# Mutating an antibody against a bacterial HIRAN domain-containing protein

The target, a bacterial HIRAN domain-containing protein, whose residues carry no prefix: MPSRKKVILQESPLAGFQYHRGPAIWPFLQLGETLHLKREPSNPHDRYAIAVWFKNEHLGYIPKRENRTLARLLDQGERLEATIIRLLDDDNPWRRIRFQVTWIGERTSEWVS

The starting antibody Fv, numbered sequentially along its heavy (H:) and light (L:) chains: VH: QVQLQHSGGGLEQPGGSLRISCAASGFSISNYAMSWVRQAPGKGLQWVSTILGNDSNTHYADSVRGRFTVSRDTSKNMVYLQMNSLRVEDTALYYCVKPQRGSDFWGQGTLVTVSS VL: DIQMTQSPATLSVSPGETVTLSCRASQSIGQGLAWYRHKAGQAPMILVSGASSLASGAPARFSGSGYGTEFTLTITSLQSEDFAVYYCLQLYNPRVTFGQGTKVEVK

The predicted pose of the binder on its target:
């Protein structure tokens, strides 16, 4: 089976952890789990907002200062995944979750050069 | 600084009802998962119930489903376990737990005894 | 529900020994496993979370490993306070389940 091309775009902390479902599901998160990125173009506070979800639970957002390029890619129909790379019991909610955002491209050829 | 203080335990008859309580201090319970865990005499630890942030997101062990209700009062920072239709096998030390990844917090436990 | 099965049920050992406790899940739970030590008269103490991450305040002689369905807790150079009951606990989903426990007792 041909694999999809993957390109790492950025690493991000999670914005707004304490205001959403993160604290409720905190014990159940695992390293390596996939987070889903959902555009919120109608968000009244940020037209480039990208919500970060684990399954059906809203965890927070991509930080505003680093979301514009990702938002444009999502609006163009590109596939982005986020993967948890760090989980810490830290008093600072910004330090609790880090995730890696990866662009998922079209299937690659199986050619061997 | 985080403390979980139990109250409301005691003796009840089979078929009776009892509400046990857990007062939290040092954090707000509003968005956190909170669990009840029990240990019957001579038995291991048994999970009873979890409330995931609000009263509509609750989970129960099969042995207590339909009889026990977990709830909270965020204005008093309290978690409750309402136990109805009590059975002798519900006799146990009941713990309130704030789960964490690297250091969870347990209350001291409250004893519930169900006997004729 | 996800069933957690611990082995052995009882382990008789001497202080200073190295022991390995096992925990099996009835379905894959990834890394969603914690280990607890429970001494009589005390609240349970978390030792390991995420299958292999040593908990804050847990002694360095404890280590965990495993992924999916098979997990182990290793205690090196067993101390007097380690004679207790050990539980594994799955945190894969909110319907949390414990193993039945392994009692570690002095030989």
């Amino acid at each position: 089976m041909p694999s999809r091309k993957k390109v790492i775009l950025q690493e991000s902390p999670l914005a707004g952890f304490q205001y959403h479902r993160g604290p409720a599901i905190w014990p159940f998160l695992q390293l390596g789990e996939t987070l889903h990125l959902k555009r919120e173009p109608s968000n009244p506070h940020d037209r480039y907002a990208i919500a970060v979800w684990f399954k059906n639970e809203h965890l927070g957002y991509i930080p505003k200062r680093e979301n514009r390029t990702l938002a444009r890619l999502l609006d163009q129909g590109e596939r982005l995944e986020a993967t948890i790379i760090r989980l810490l019991d830290d008093d600072n909610p910004w330090r609790r979750i880090r995730f890696q955002v990866t662009w998922i491209g079209e299937r690659t050829s199986e050619w061997v050069s | 600084q985080v403390q979980l203080q139990h109250s409301g335990g005691g003796l009840e008859q089979p078929g009776g009802s009892l509400r046990i309580s857990c007062a939290a201090s040092g954090f707000s319970i509003s968005n956190y998962a909170m669990s009840w865990v029990r240990q019957a005499p001579g038995k291991g630890l048994q999970w009873v119930s979890t409330i995931l942030g609000n009263d509509s997101n609750t989970h129960y062990a099969d042995s207590v489903r339909g009889r026990f209700t977990v709830s909270r009062d965020t204005s008093k920072n309290m978690v409750y376990l309402q136990m109805n239709s009590l059975r002798v096998e519900d006799t146990a030390l009941y713990y309130c737990v704030k789960p964490q990844r690297g250091s969870d917090f347990w209350g001291q436990g409250t004893l519930v005894t169900v006997s004729s | 529900d996800i069933q957690m099965t611990q082995s052995p049920a009882t382990l008789s050992v001497s202080p200073g020994e190295t022991v390995t406790l096992s925990c099996r899940a009835s379905q894959s739970i990834g890394q969603g496993l914690a280990w607890y030590r429970h001494k009589a008269g005390q609240a349970p103490m978390i030792l390991v979370s995420g299958a292999s991450s040593l908990a804050s305040g847990a002694p360095a002689r404890f280590s965990g490993s495993g992924y999916g369905t098979e997990f182990t807790l290793t205690i090196t150079s067993l101390q007097s306070e380690d004679f207790a009951v050990y539980y594994c606990l799955q945190l894969y989903n909110p319907r949390v389940t414990f193993g039945q426990g392994t009692k570690v007792e002095v030989k």

All structures and binding outcomes here are computed predictions, not measurements.

## Trial 1: H:L52V/H:Q100R/H:R101F/L:Q31I

What do these mutations in CDR-H2, H3 and L1 do? By the model, they make binding much less likely, and no reliable pose emerges. In the starting design, H:R101 hydrogen-bonds to the backbone of W26 and L29, which a phenylalanine side chain cannot do. That loss may matter, though H:L52 (against A24 and F28), H:Q100 (against D89) and L:Q31 (against Q30) change too.

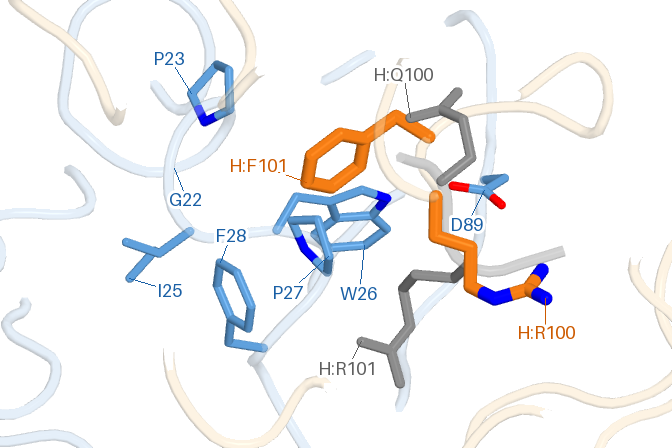
H:R101F/H:Q100R laid onto the earlier pose near W26, P27 and D89, with old side chains gray, new ones orange and target residues blue. Dashes in these pictures mark polar contacts in a single prediction; the text goes by what most predictions agree on, which may be fewer bonds.

## Trial 2: H:N31T/H:G53D/L:P94F

How do these changes to CDR-H1, H2 and L3 fare? The variant is less likely to bind than the start, by the model, and its placement is uncertain. H:N31 hydrogen-bonds to the Q18 backbone and rests on P23, and threonine may lack that reach. H:G53 and L:P94 only graze the target, so their contacts explain little.

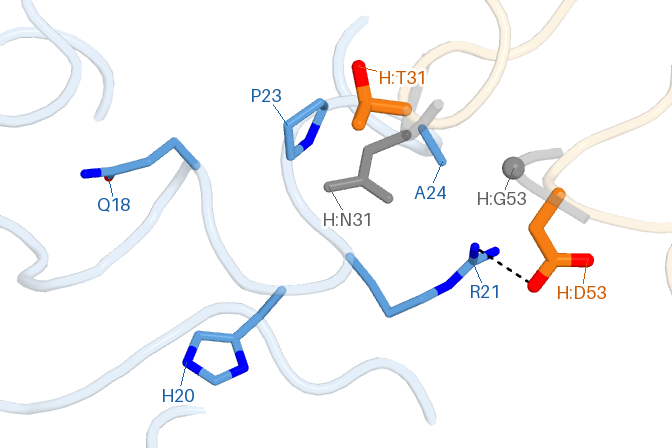
H:N31T/H:G53D near Q18, R21, P23 and A24.

## Trial 3: H:N31S/H:G102S/L:Y92F/L:P94L

What about two heavy-chain serines and two hydrophobic swaps in CDR-L3? Predicted binding becomes far less likely, with no dependable pose. Serine shortens the side chain that reaches Q18 from H:31, and may crowd H:102, where glycine's backbone hydrogen-bonds to D89. Both light-chain positions start with only marginal contact at F28.

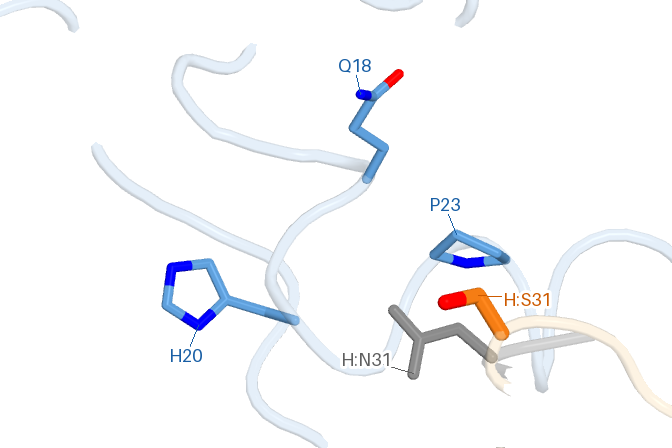
H:N31S near Q18, H20 and P23.

## Trial 4: H:L52I/H:P99L/H:Q100D

What follows from two aliphatic swaps and an acid in CDR-H2 and H3? The design is much more likely to bind, by the model, and becomes the running best. Where H:Q100 lay against D89, H:D100 forms a salt bridge with R96. H:I52 still packs against A24 and F28, and H:L99 against P27. H:A33 shifts from A24 to F28, while H:N31 lets go of Q18 and P23. The charge pair is a plausible cause, but no mutation is tested alone.

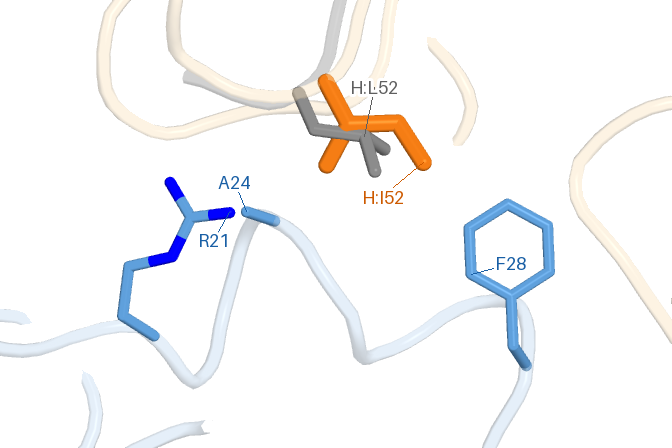
H:L52I beside R21, A24 and F28.

## Trial 5: L:G30R/L:Q31D/L:Y92K/L:V96L

How do three charges and a leucine in CDR-L1 and L3 compare with the running best? The model makes binding more likely, so these mutations join those of trial 4 in the new running best. L:G30 hardly reached Q30, whereas L:R30 packs against it, hydrogen-bonds to the G32 backbone and forms a salt bridge with E33. L:D31 preserves glutamine's hydrogen bond to the L31 backbone, L:K92 settles against Q30, and L:L96 only brushes F28. The arginine's new partners may outweigh the losses, which include two backbone hydrogen bonds from CDR-L1 to Q30.

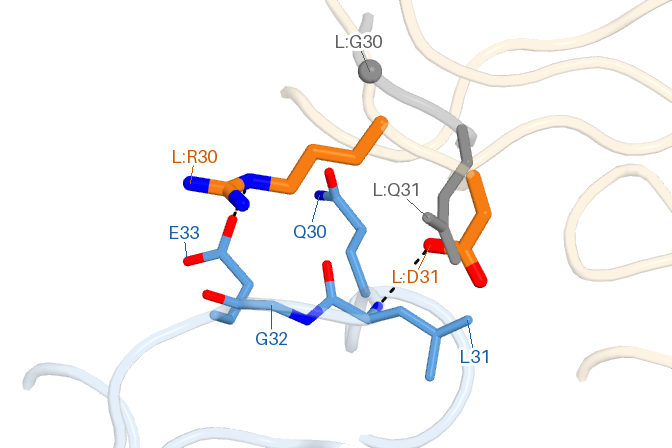
L:Q31D/L:G30R beside Q30, L31, G32 and E33.

## Trial 6: H:S30V/H:D100V/H:R101T/L:L91K

What happens when CDR-H3 gives up two charges and CDR-L3 gains one? Binding is far less likely by the model, which cannot place the variant reliably. Valine cannot pair with R96, and threonine is probably too short for arginine's contacts with W26, L29 and L87. H:S30 and L:L91 contribute little contact beforehand.

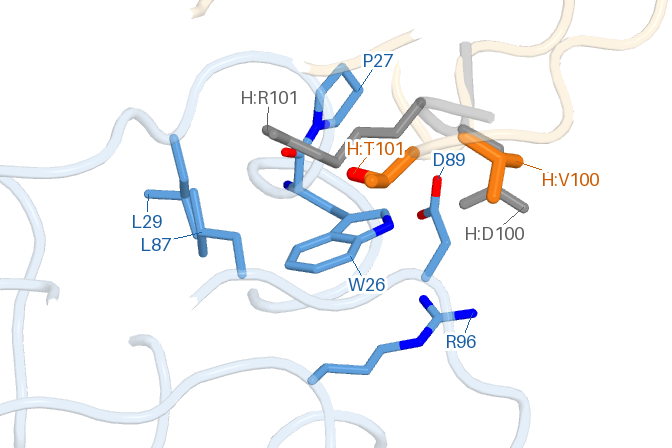
H:R101T/H:D100V laid onto the earlier pose near W26, L29, L87 and R96.

## Trial 7: H:N31L/H:R101V/H:G102H/L:I29L

How does the model rate these mostly aliphatic replacements? It finds the variant much less likely to bind and offers no trustworthy pose. H:D100 stays this time, but valine removes the arginine's hydrogen bonds, and histidine may obstruct the backbone's approach to D89. H:N31 now bonds only through its backbone, to A24, and L:I29 is peripheral.

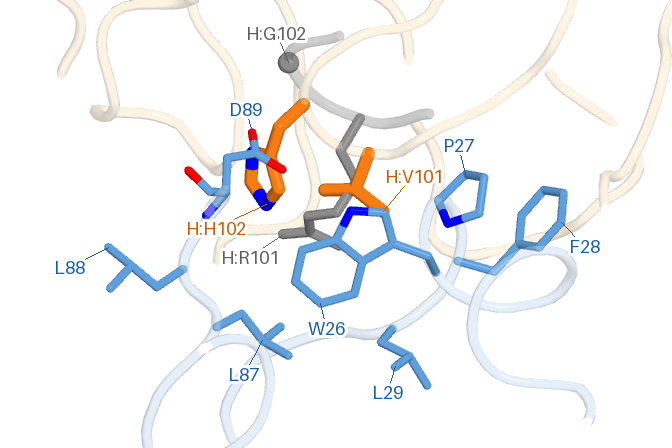
H:R101V/H:G102H laid onto the earlier pose near W26, L29 and D89.

## Trial 8: H:I52L/H:G53F/H:D100E/L:S49Y

What comes of two aromatics, a leucine and a longer acid? This design is less likely to bind than the running best, by the model. H:F53 gains packing against R21, A24, I25 and E57, and L:Y49, in the framework, trades serine's hydrogen bond to D89 for packing and a bond to its backbone. However, H:L52 loses R21 and A24, and CDR-H3 loses its packing on P27. H:E100 hydrogen-bonds to W26 instead of pairing with R96 and lies near the like-charged D89, suggesting that the acid's length matters.

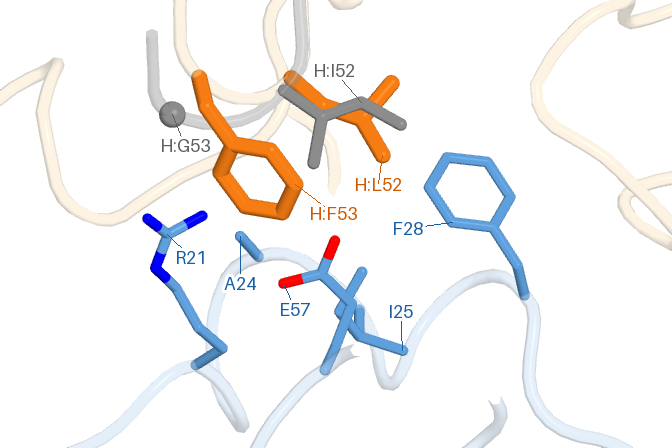
H:I52L/H:G53F beside R21, A24, I25, F28 and E57.

## Trial 9: H:I52L/L:I29T/L:R30Q/L:S49N

What if that leucine comes with three neutral polar residues in the light chain? The predicted likelihood of binding falls steeply. L:Q30 still packs against the target's Q30, but loses the E33 salt bridge and the G32 hydrogen bond. L:N49 gives up the bond to D89, H:L52 again misses A24, and L:T29 stays marginal. The lost polar contacts are the likeliest explanation.

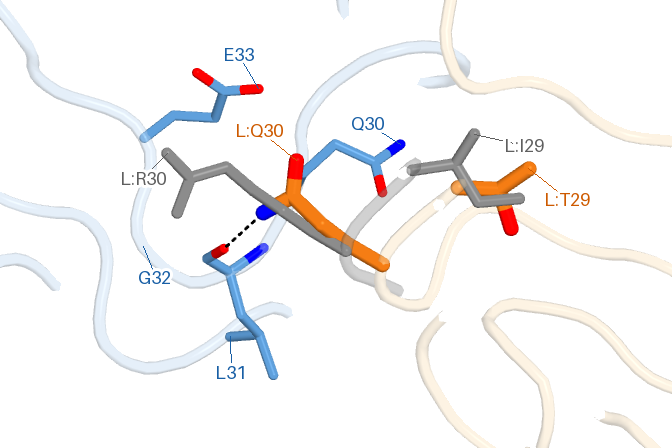
L:R30Q/L:I29T near Q30, G32 and E33.

## Trial 10: H:N31T/H:G53E/H:L99K/H:G102R

What is the effect of a threonine and three new charges in the heavy loops? By the model, binding is much less likely, and the pose is unresolved. Lysine puts a charge where H:L99 packs against the nonpolar P27 and F28. Arginine at H:102 might attract D89, but could also displace the backbone that bonds to it. The roles of H:T31 and H:E53 are unclear.

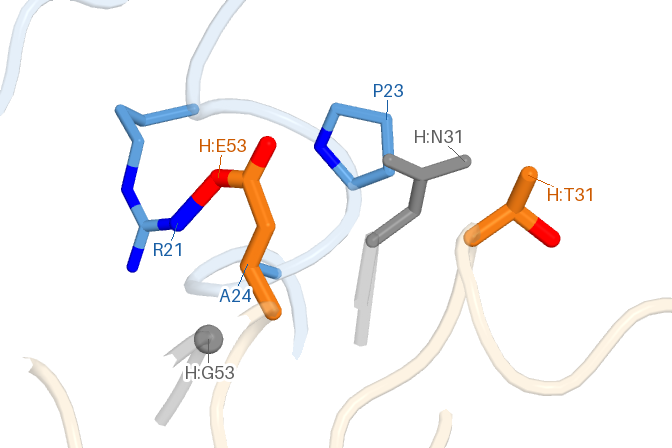
H:N31T/H:G53E near R21, P23 and A24.

## Trial 11: L:S49G/L:L91A/L:L96F

How does the design respond to two smaller light-chain residues and one larger? It is far less likely to bind, by the model, and lacks a reliable pose. Glycine removes the hydroxyl that bonds to D89. Both CDR-L3 leucines merely skim F28, so any effect of resizing them may come through the antibody's own packing.

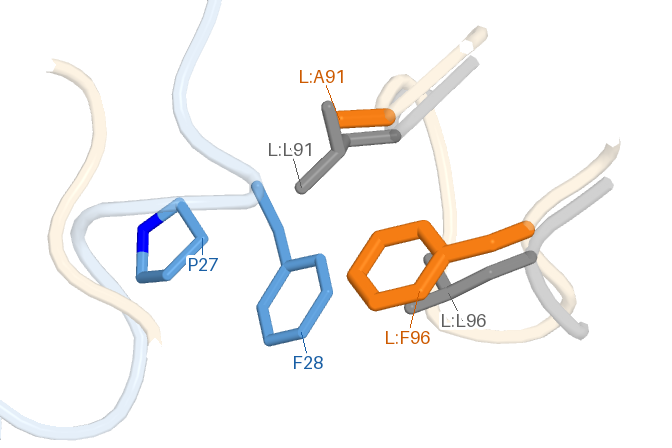
L:L91A/L:L96F near P27 and F28.

## Trial 12: H:L99I/L:S49K/L:L96M

What about two conservative swaps and a framework lysine? The model rates binding much less likely and settles on no firm pose. Isoleucine branches closer to the backbone than leucine and may fit P27 and F28 differently. Lysine complements D89 in charge, yet may be too long for serine's place. L:L96 offers too little contact to judge methionine.

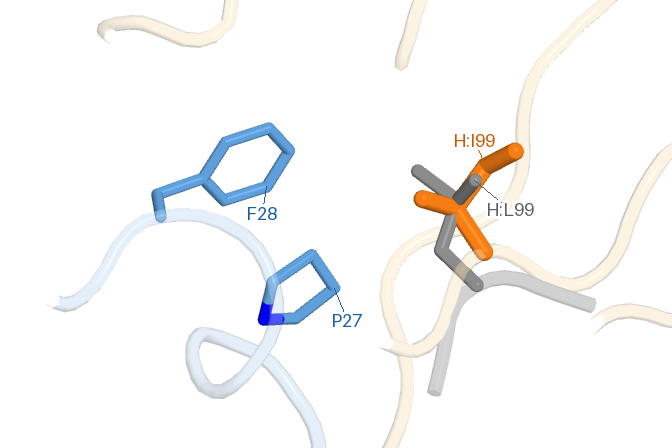
H:L99I near P27 and F28.

## Trial 13: H:R101F/L:I29S/L:D31W

Where do two aromatics and a serine leave the design? It is much less likely to bind, by the model, with no dependable placement. As in trial 1, phenylalanine cannot supply arginine's hydrogen bonds to W26 and L29. Tryptophan also replaces the small side chain that bonds to the L31 backbone, while L:I29 has little contact to lose.

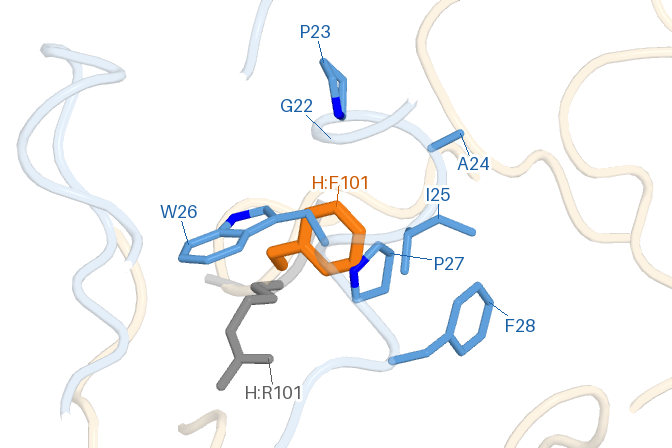
H:R101F laid onto the earlier pose near I25, W26, P27 and F28.

## Trial 14: H:I52L/H:L99P/H:D100Q/L:R30I

What if the heavy chain returns to its starting sequence and L:30 becomes isoleucine? Predicted binding is far less likely than for the running best, and the pose is uncertain. Glutamine and isoleucine cannot form the salt bridges to R96 and E33, a probable cause. The residues packing against A24, P27 and F28 change as well.

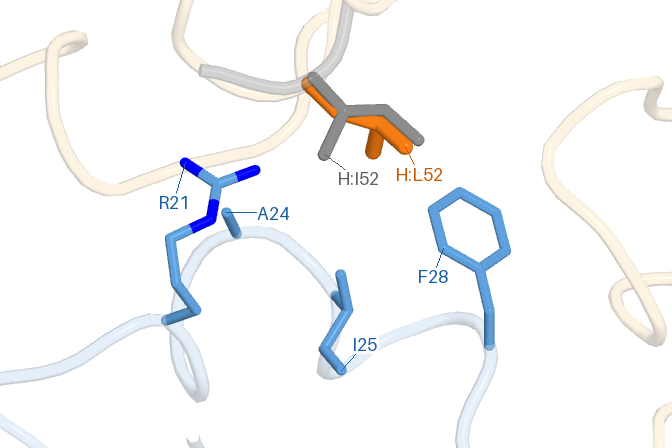
H:I52L near R21, A24 and F28.

## Trial 15: H:G53R/L:G32K/L:S49T

How do two glycines turned basic and a framework threonine fare? Together they make binding much less likely by the model, which finds no convincing pose. H:R53 would bring a positive charge near R21, L:K32 adds bulk near Q30, and threonine's methyl group may disturb the hydrogen bond to D89. None of these effects is isolated.

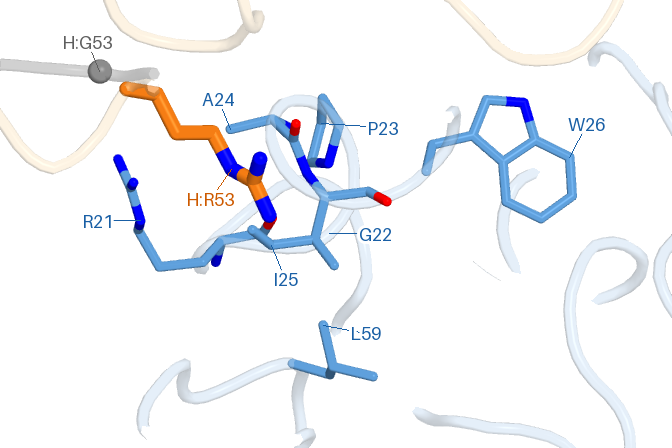
H:G53R laid onto the earlier pose near R21, A24 and I25.

## Trial 16: H:N31T/L:I29F/L:G32R

What do a threonine in CDR-H1 and two larger CDR-L1 residues bring? By the model, the variant is far less likely to bind. L:G32 only grazed Q30, whereas L:R32 packs against L29 and Q30 and hydrogen-bonds to the backbone of P27 and L29. H:T31 adds contact with P23, and L:F29 stays marginal. But L:R30 loses its E33 salt bridge and L:D31 leaves Q30, so the new contacts may come at the expense of more valuable ones.

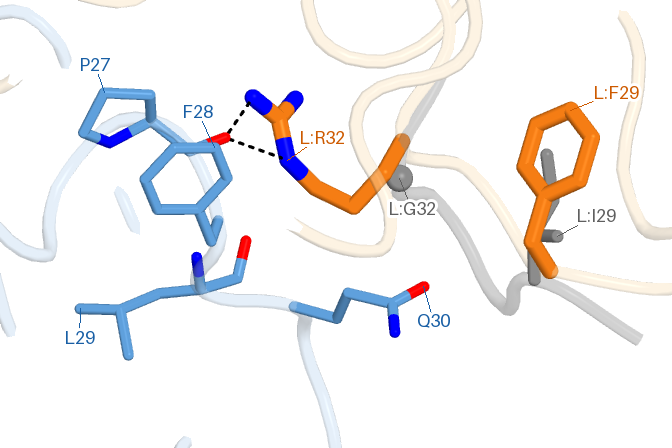
L:G32R/L:I29F beside P27, F28, L29 and Q30.

## The final design and what the target wants

The overall best is the trial 5 design, carrying H:L52I/H:P99L/H:Q100D/L:G30R/L:Q31D/L:Y92K/L:V96L. By the model, it is much more likely to bind than the start, and its interface is predicted with confidence.

Its sequences are: VH: QVQLQHSGGGLEQPGGSLRISCAASGFSISNYAMSWVRQAPGKGLQWVSTIIGNDSNTHYADSVRGRFTVSRDTSKNMVYLQMNSLRVEDTALYYCVKLDRGSDFWGQGTLVTVSS VL: DIQMTQSPATLSVSPGETVTLSCRASQSIRDGLAWYRHKAGQAPMILVSGASSLASGAPARFSGSGYGTEFTLTITSLQSEDFAVYYCLQLKNPRLTFGQGTKVEVK

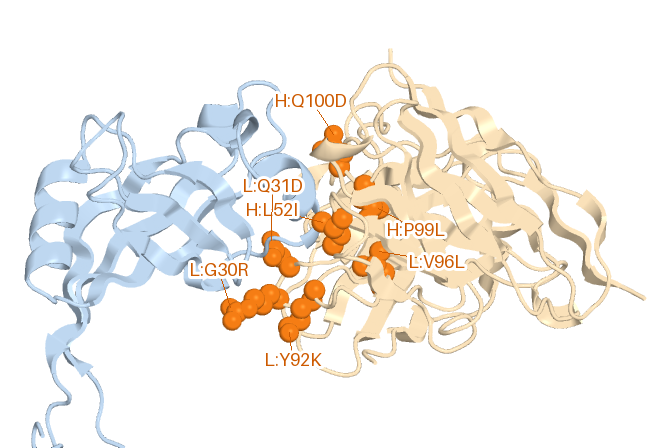
The final complex, with the target pale blue, the binder pale orange and side chains that differ from the start as orange spheres.

Because mutations always come in groups, each position's needs are inferred. The predictions favor a nonpolar center, with H:I52 and H:L99 covering A24, P27 and F28, flanked by two salt bridges: the short acid H:D100 to R96, and L:R30 to E33. They also favor polar side chains that reach the target's backbone, H:R101 for W26 and L29 and L:D31 for L31. Beside D89, they favor the small H:G102 and L:S49.

They argue against replacing H:R101 with a short or aromatic residue, lengthening or neutralizing H:D100, removing the charge at L:30, and enlarging the glycines at H:53, H:102 and L:32. In these models, extra contacts do not make up for changes that cost a salt bridge.